# Side-chain preferences of a minibinder against a *Sorangium cellulosum* plasmid stabilization protein

The target is a plasmid stabilization protein from the bacterium *Sorangium cellulosum*. Its binding site is mostly helical, with a small contribution from strands, and consists of a hydrophobic surface bordered by charged and polar side chains.

Target sequence: MGRRVRFRREFARDLRDQVRWLQENRGIEWVERLRTGLDEAIELVARFPGLGPAEAKHDGDQTVVRKILLRKLPFVVWYLVDAADPGSDIWLLRLFHARQERPPAEAGLPARRRRKR

The binder is a 70-residue helical miniprotein that meets this site with its second and third helices.

Starting binder sequence: MTLEEKMDKVWEKIKNRNPDNYKLGFAKALFEELLEIVEKGKKPSQKEIDKALELGKYLEYELVIKPEMQ

The two are predicted to dock like this:
């Protein structure tokens, strides 16, 4: 089977915030455009997980935070993937408006293991 | 039943069900926003009414009925 596409709580919160803003300020037609754009972007990421430019990674780690811009929409998705492992899941991390200030992408990386205690 | 009553019945069944994919997550988010419009006493457009009913059926099936059949 292909990779599963999962999502973090931060992505769910971002999505809710963007849906609310669009519904309140632009109307439901724009919310449907966001839905369509997300569907298209995520399908593309599922087929070509290494497509998006890297935003963050730990040195020596194959798991990378990448980004993809939604087609014809001012929205960016950050996702986490190990493109070299076809069995690994893709995690949707964040959804931003393109002009929104963003936190450091390193926050999306899994925690490194501590050295032995 | 009013639209609000229909949406409330669905919401009570799904509010604590966690979507396991982004499509269900999107649908739940939009349904919740449309319910808030109705609860605040604002008049939804016909497009919003149609979407709320569509999402309600979808969410109830995917988050309640389908899992309980398995």
């Amino acid at each position: 089977m292909g990779r599963r596409v999962r999502f973090r709580r931060e992505f769910a919160r971002d999505l809710r915030d963007q849906v609310r803003w669009l519904q309140e300020n632009r109307g439901i037609e724009w919310v449907e455009r966001l839905r369509t754009g997300l569907d298209e972007a995520i399908e593309l990421v599922a087929r070509f997980p290494g497509l998006g430019p890297a935003e963050a990674k730990h040195d020596g780690d194959q798991t990378v935070v990448r980004k993809i811009l939604l087609r014809k929409l001012p929205f960016v998705v950050w996702y986490l993937v190990d493109a070299a492992d076809p069995g690994s899941d893709i995690w949707l991390l964040r959804l931003f408006h393109a002009r929104q200030e963003r936190p450091p992408a390193e926050a999306g990386l899994p925690a490194r293991r501590r050295r032995k205690r | 039943m009013t639209l609000e009553e229909k949406m409330d019945k669905v919401w009570e069944k799904i509010k604590n069900r966690n979507p396991d994919n982004y499509k269900l997550g999107f649908a739940k988010a939009l349904f919740e926003e449309l319910l808030e419009i109705v609860e605040k006493g604002k008049k939804p457009s016909q497009k919003e009414i149609d979407k709320a009913l569509e999402l309600g059926k979808y969410l109830e099936y995917e988050l309640v009925i389908k899992p309980e059949m398995q």

All structures and outcomes described here are computed, and no judgment of binding has been checked by experiment. Each mutant is compared with the parent sequence, meaning the best design up to that point. Mutations always refer to the binder.

## Helix 2 and the preceding loop

The Y22R mutant is a far poorer predicted binder than the starting design. Binder Y22, near the beginning of helix 2, rests against target L38, D39, I42 and L92 and forms a hydrogen bond to D39. Arginine could in principle pair with that aspartate, but the mutant cannot be placed reliably on the target. A flexible, charged side chain is probably a poor substitute for a ring among these hydrophobic neighbors.

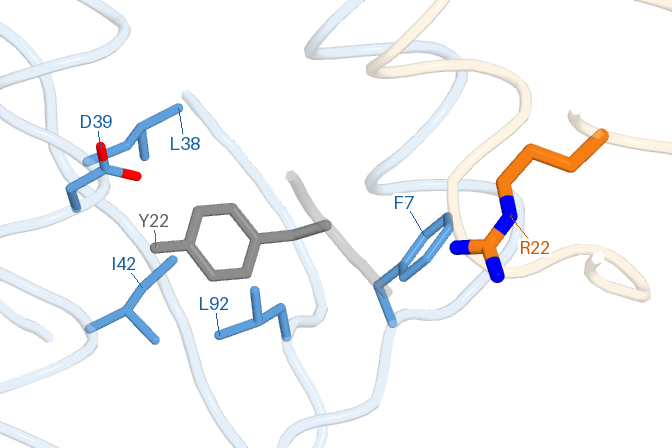
Y22R is laid onto the parent pose near target F7, L38, D39, I42 and L92, with the old side chain in gray, the new one in orange and target residues in blue. The close-ups each come from a single predicted structure, whose polar contacts are dashed; the discussion ignores those that don't recur across predictions.

E33Y is strongly disfavored by the calculation. Farther along helix 2, binder E33 forms salt bridges with target R16 and R20, although it also lies near the like charge of target E24. Tyrosine replaces that charge with a large, rigid ring, and no dependable binding mode emerges. This mutant alone cannot distinguish the cost of the lost charge from that of the added bulk.

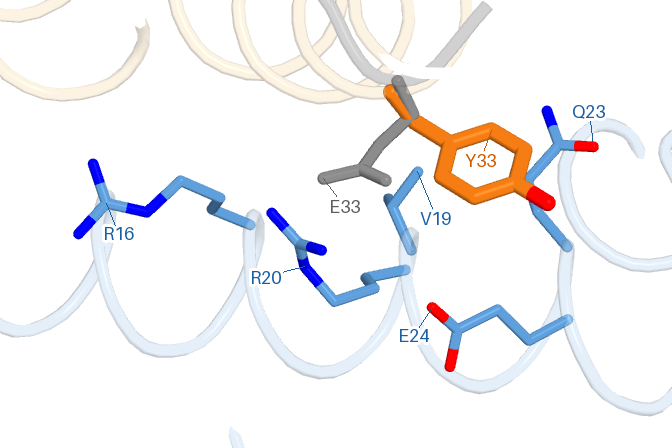
E33Y is shown with target R16, V19, R20, Q23 and E24.

In the loop before helix 2, N21F ranks far worse than the parent sequence. Binder N21 only grazes target F7. Although phenylalanine might seem a natural partner for that ring, the mutant's position on the target is uncertain. With so little direct contact to lose, the cause may be crowding or an altered loop conformation.

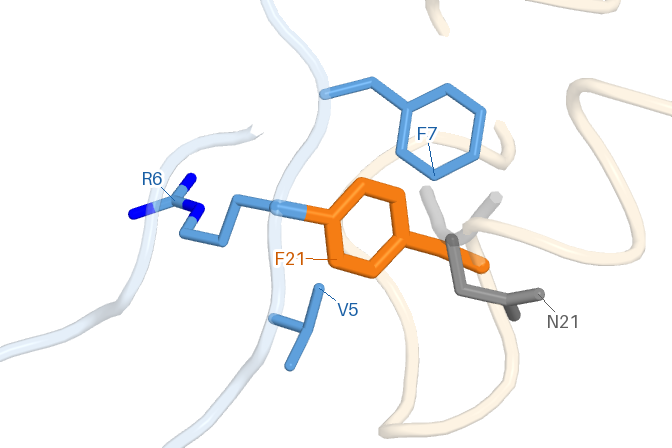
N21F is shown beside target V5, R6 and F7.

## Helix 3 and the hydrophobic face of helix 2

K51R is predicted to weaken binding. On helix 3, binder K51 lies against target I28 and E32 and forms a salt bridge with the latter. Arginine keeps the bridge and the I28 contact, but it loses the packing against target E32 and brings its charge close to target R35. Repulsion there may explain why a conservative exchange carries a cost.

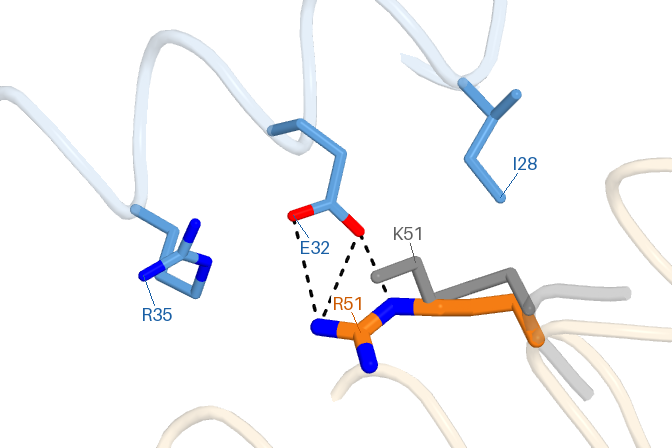
K51R is shown with target I28, E32 and R35.

Back on helix 2, Y22M gives a much poorer predicted binder. Methionine is hydrophobic, as are target L38, I42 and L92, but it has neither tyrosine's flat ring nor a hydroxyl for target D39. As with arginine, no reliable complex is obtained, which suggests that hydrophobicity alone does not satisfy this position.

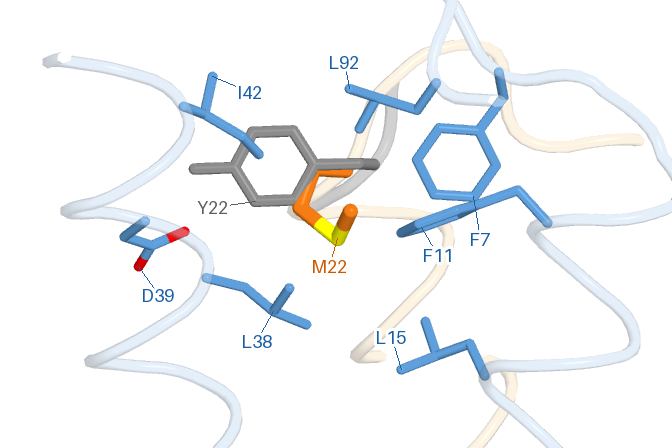
Y22M is shown among target F7, F11, L15, L38, D39, I42 and L92.

The charge reversal E48R ranks far below the parent sequence. Binder E48, on helix 3, hydrogen bonds to target Q23 and sits against target I28. Arginine is longer and cannot accept a hydrogen bond as a carboxylate does. Either difference could matter, but the mutant's placement is too uncertain to show which.

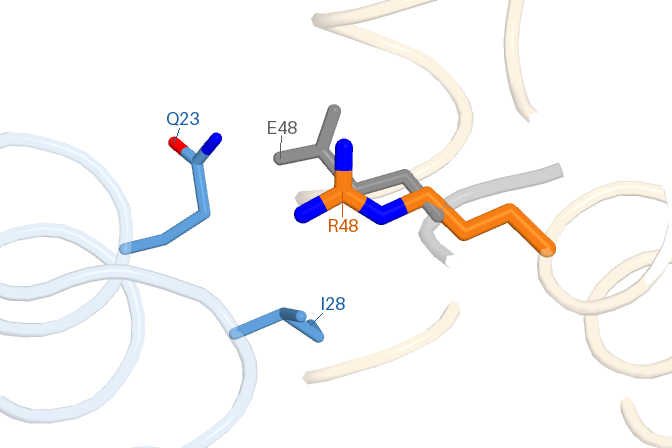
E48R is shown with target Q23 and I28.

L34H is predicted to weaken binding greatly. Binder L34, on helix 2, makes a nonpolar contact with target I28, whereas the histidine mutant has no well-defined docking arrangement. A polar ring may fit poorly against the isoleucine, or it may disturb the packing of the binder's own helices.

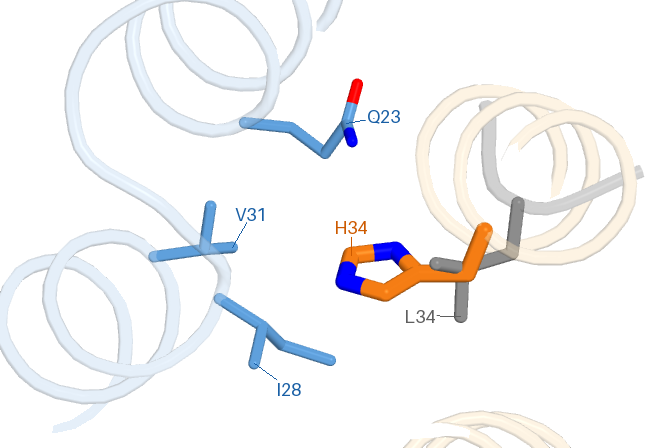
L34H is laid onto the parent pose beside target Q23, I28 and V31.

## The loop and the aromatic end of helix 2

The calculation strongly disfavors N21V. The glancing contact of binder N21 with target F7 again gives way to a complex that cannot be modelled with confidence. Since valine is much smaller than phenylalanine, bulk alone is unlikely to explain both results. Asparagine may instead support a loop geometry that neither hydrophobic residue maintains.

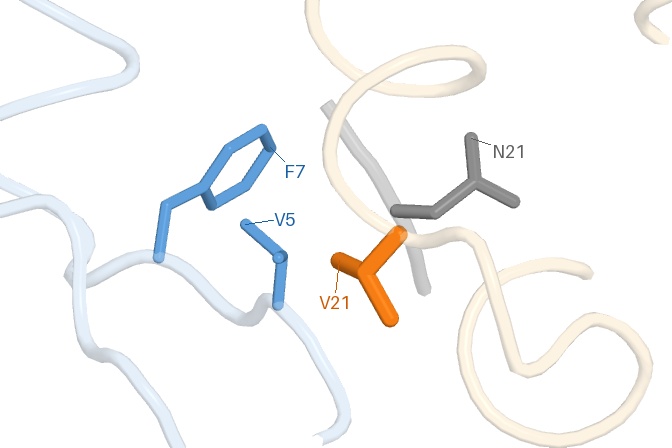
N21V is shown next to target V5 and F7.

F26W is a far poorer predicted binder than the parent sequence. Binder F26 occupies the hydrophobic center of the site, surrounded by target L15, V19, V31, L34, R35 and L38. Tryptophan preserves aromatic character, yet the mutant finds no convincing fit. The likely reading is that this pocket accommodates a phenyl ring but has little room for the larger indole.

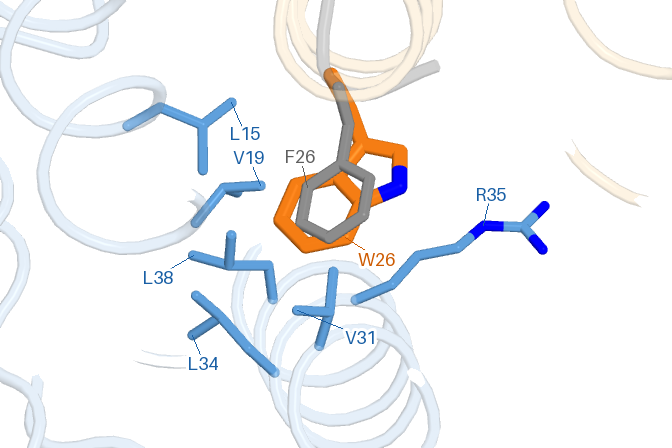
F26W is shown among target L15, V19, V31, L34, R35 and L38.

## Charged positions on helix 2 and the loop

E33I is predicted to strengthen binding, and this mutant replaces the starting design as the parent sequence. The salt bridges from binder E33 to target R16 and R20 disappear, as does its proximity to the like charge of target E24. Isoleucine instead packs against target V19, R20 and Q23, while binder K47 gains a contact with target I28. Tyrosine also removed the charge and fared badly, so the benefit probably depends on a compact aliphatic shape that fits against valine and the methylene groups of arginine and glutamine.

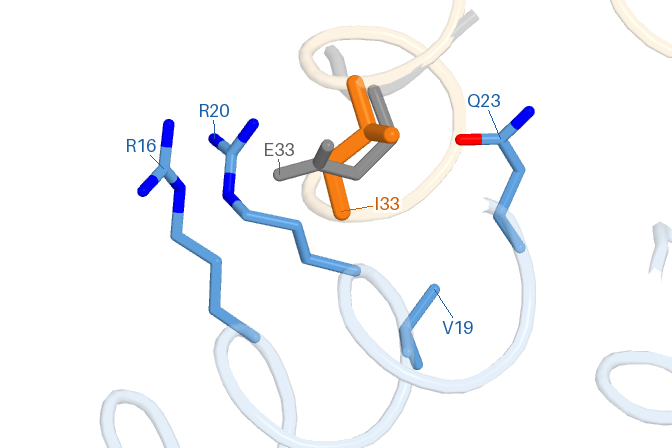
E33I is shown with target R16, V19, R20 and Q23.

On this new background, E32A ranks far worse. Binder E32 forms a salt bridge with target R16, whereas alanine makes no lasting contact with the target. The bridge may be especially valuable now that binder position 33 no longer offers a negative charge. Adjacent glutamates can thus differ sharply in how readily they are replaced.

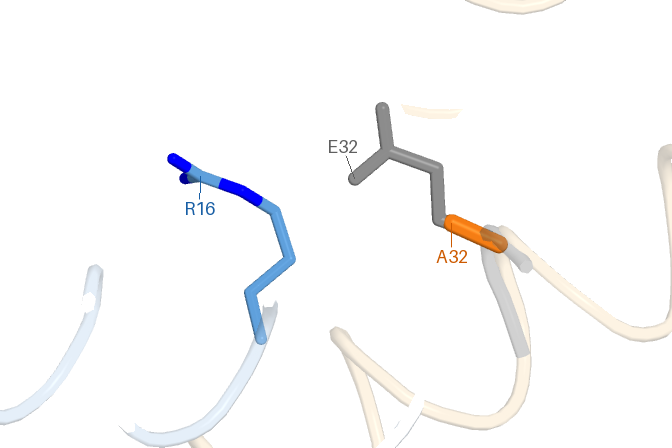
E32A is shown with target R16.

The loop mutation D20K is favored by the calculation and is carried forward alongside E33I. Binder D20 makes only marginal contact with target R6 and F7, and lysine merely brushes F7. These contacts do not explain the gain, which might arise from loop conformation or longer-range electrostatics.

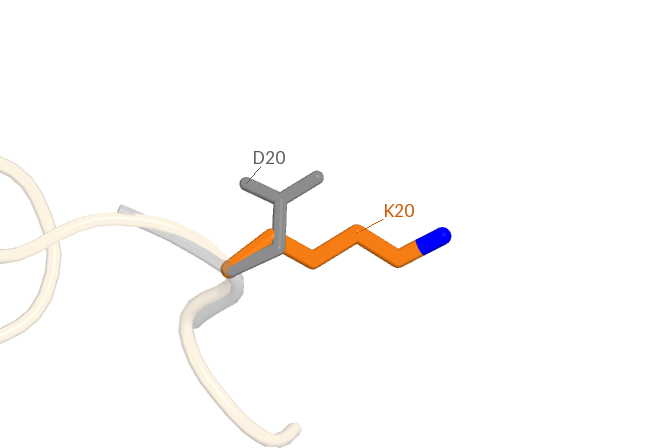
D20K is shown with no target residue close enough to be drawn.

With E36L, predicted binding becomes much weaker. Binder E36, on helix 2, pairs with target R20, but leucine finds no steady partner. The binder also shifts on the target, and the salt bridge between binder K47 and target E29 is lost. The glutamate therefore appears to help set the orientation of the binder, with consequences that reach helix 3.

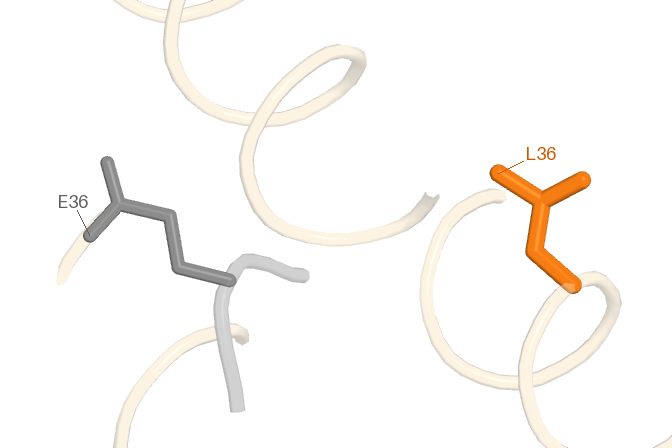
E36L is shown with the parent binder laid onto the mutant's pose and no target residue near enough to be drawn.

## The hydrophobic center and its margins

The double mutant D8E and G25F is a better predicted binder, and both mutations join the parent sequence. Binder position 8, on helix 1, has no persistent target contact with either side chain. On helix 2, binder G25 scarcely reaches target L15, whereas phenylalanine nestles against target F7, A12, L15 and R16. Binder Y22 loses its packing against target D39 but keeps the hydrogen bond. Filling the space beside the glycine is a plausible source of the gain, although neither mutation is tested alone and the outcome belongs to the pair.

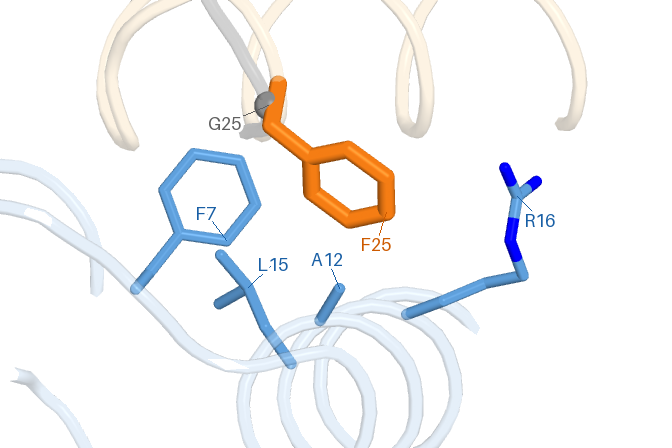
G25F is shown with target F7, A12, L15 and R16.

Y22Q is heavily disfavored. In the current parent sequence, binder Y22 hydrogen bonds to target D39 and contacts target I42 and L92. Glutamine can donate a hydrogen bond but lacks a broad nonpolar face, and the mutant has no trustworthy placement. Taken with arginine and methionine, it suggests that this position needs the combination of ring and polar tip that tyrosine provides.

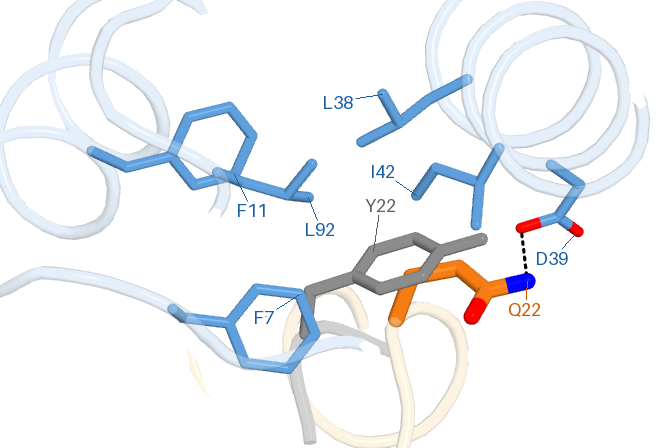
Y22Q is shown among target F7, F11, L38, D39, I42 and L92.

L30K ranks worse than the parent sequence. Binder L30, on helix 2, lies against target V19, I28 and V31, and of these lysine retains only V31. It forms a salt bridge with target E32, but binder K51 loses its own bridge to that residue, and the new charge sits near target R35. The mutation thus seems to sacrifice hydrophobic packing merely to exchange one ion pair for another.

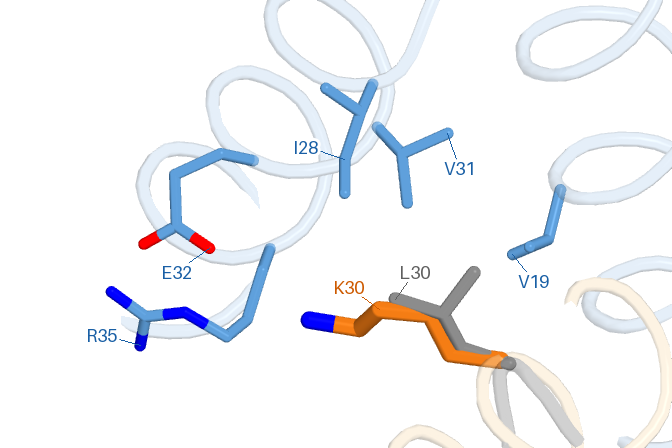
L30K is shown with target V19, I28, V31, E32 and R35.

## The interface as a whole

The best design carries D8E, D20K, G25F and E33I. It ranks far better than the starting design, and its interface is predicted with confidence.

Final binder sequence: MTLEEKMEKVWEKIKNRNPKNYKLFFAKALFEILLEIVEKGKKPSQKEIDKALELGKYLEYELVIKPEMQ

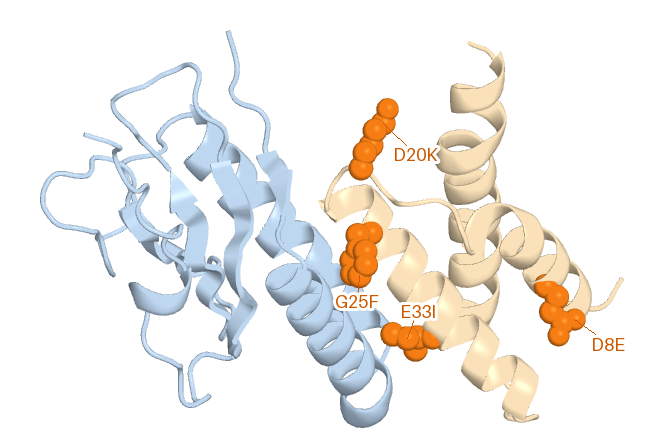
The final complex is shown with the target in pale blue, the binder in pale orange and the side chains that differ from the start as orange spheres.

The predictions favor a binder whose helix 2 covers the target's hydrophobic surface with closely fitted side chains. These are tyrosine at position 22 for packing and the hydrogen bond to target D39, phenylalanine at 26 in the central pocket, leucine at 30 and a compact aliphatic residue such as isoleucine at 33. Phenylalanine at 25, favored together with D8E, extends this face toward target F7 and A12.

Around that core, the predictions favor complementary polar groups. Binder E32 and E36 pair with target R16 and R20, respectively, and binder E48 hydrogen bonds to target Q23, while binder K47 and K51 meet target E29 and E32. In the binder's loop, lysine is preferred to aspartate at 20, and asparagine is best retained at 21.

The calculations argue against larger rings at binder positions 26 and 33, nonaromatic residues at 22, hydrophobic residues at 21 and histidine in place of leucine at 34. They also disfavor removing the binder's glutamates at 32, 36 and 48, or bringing positive charge close to target R35.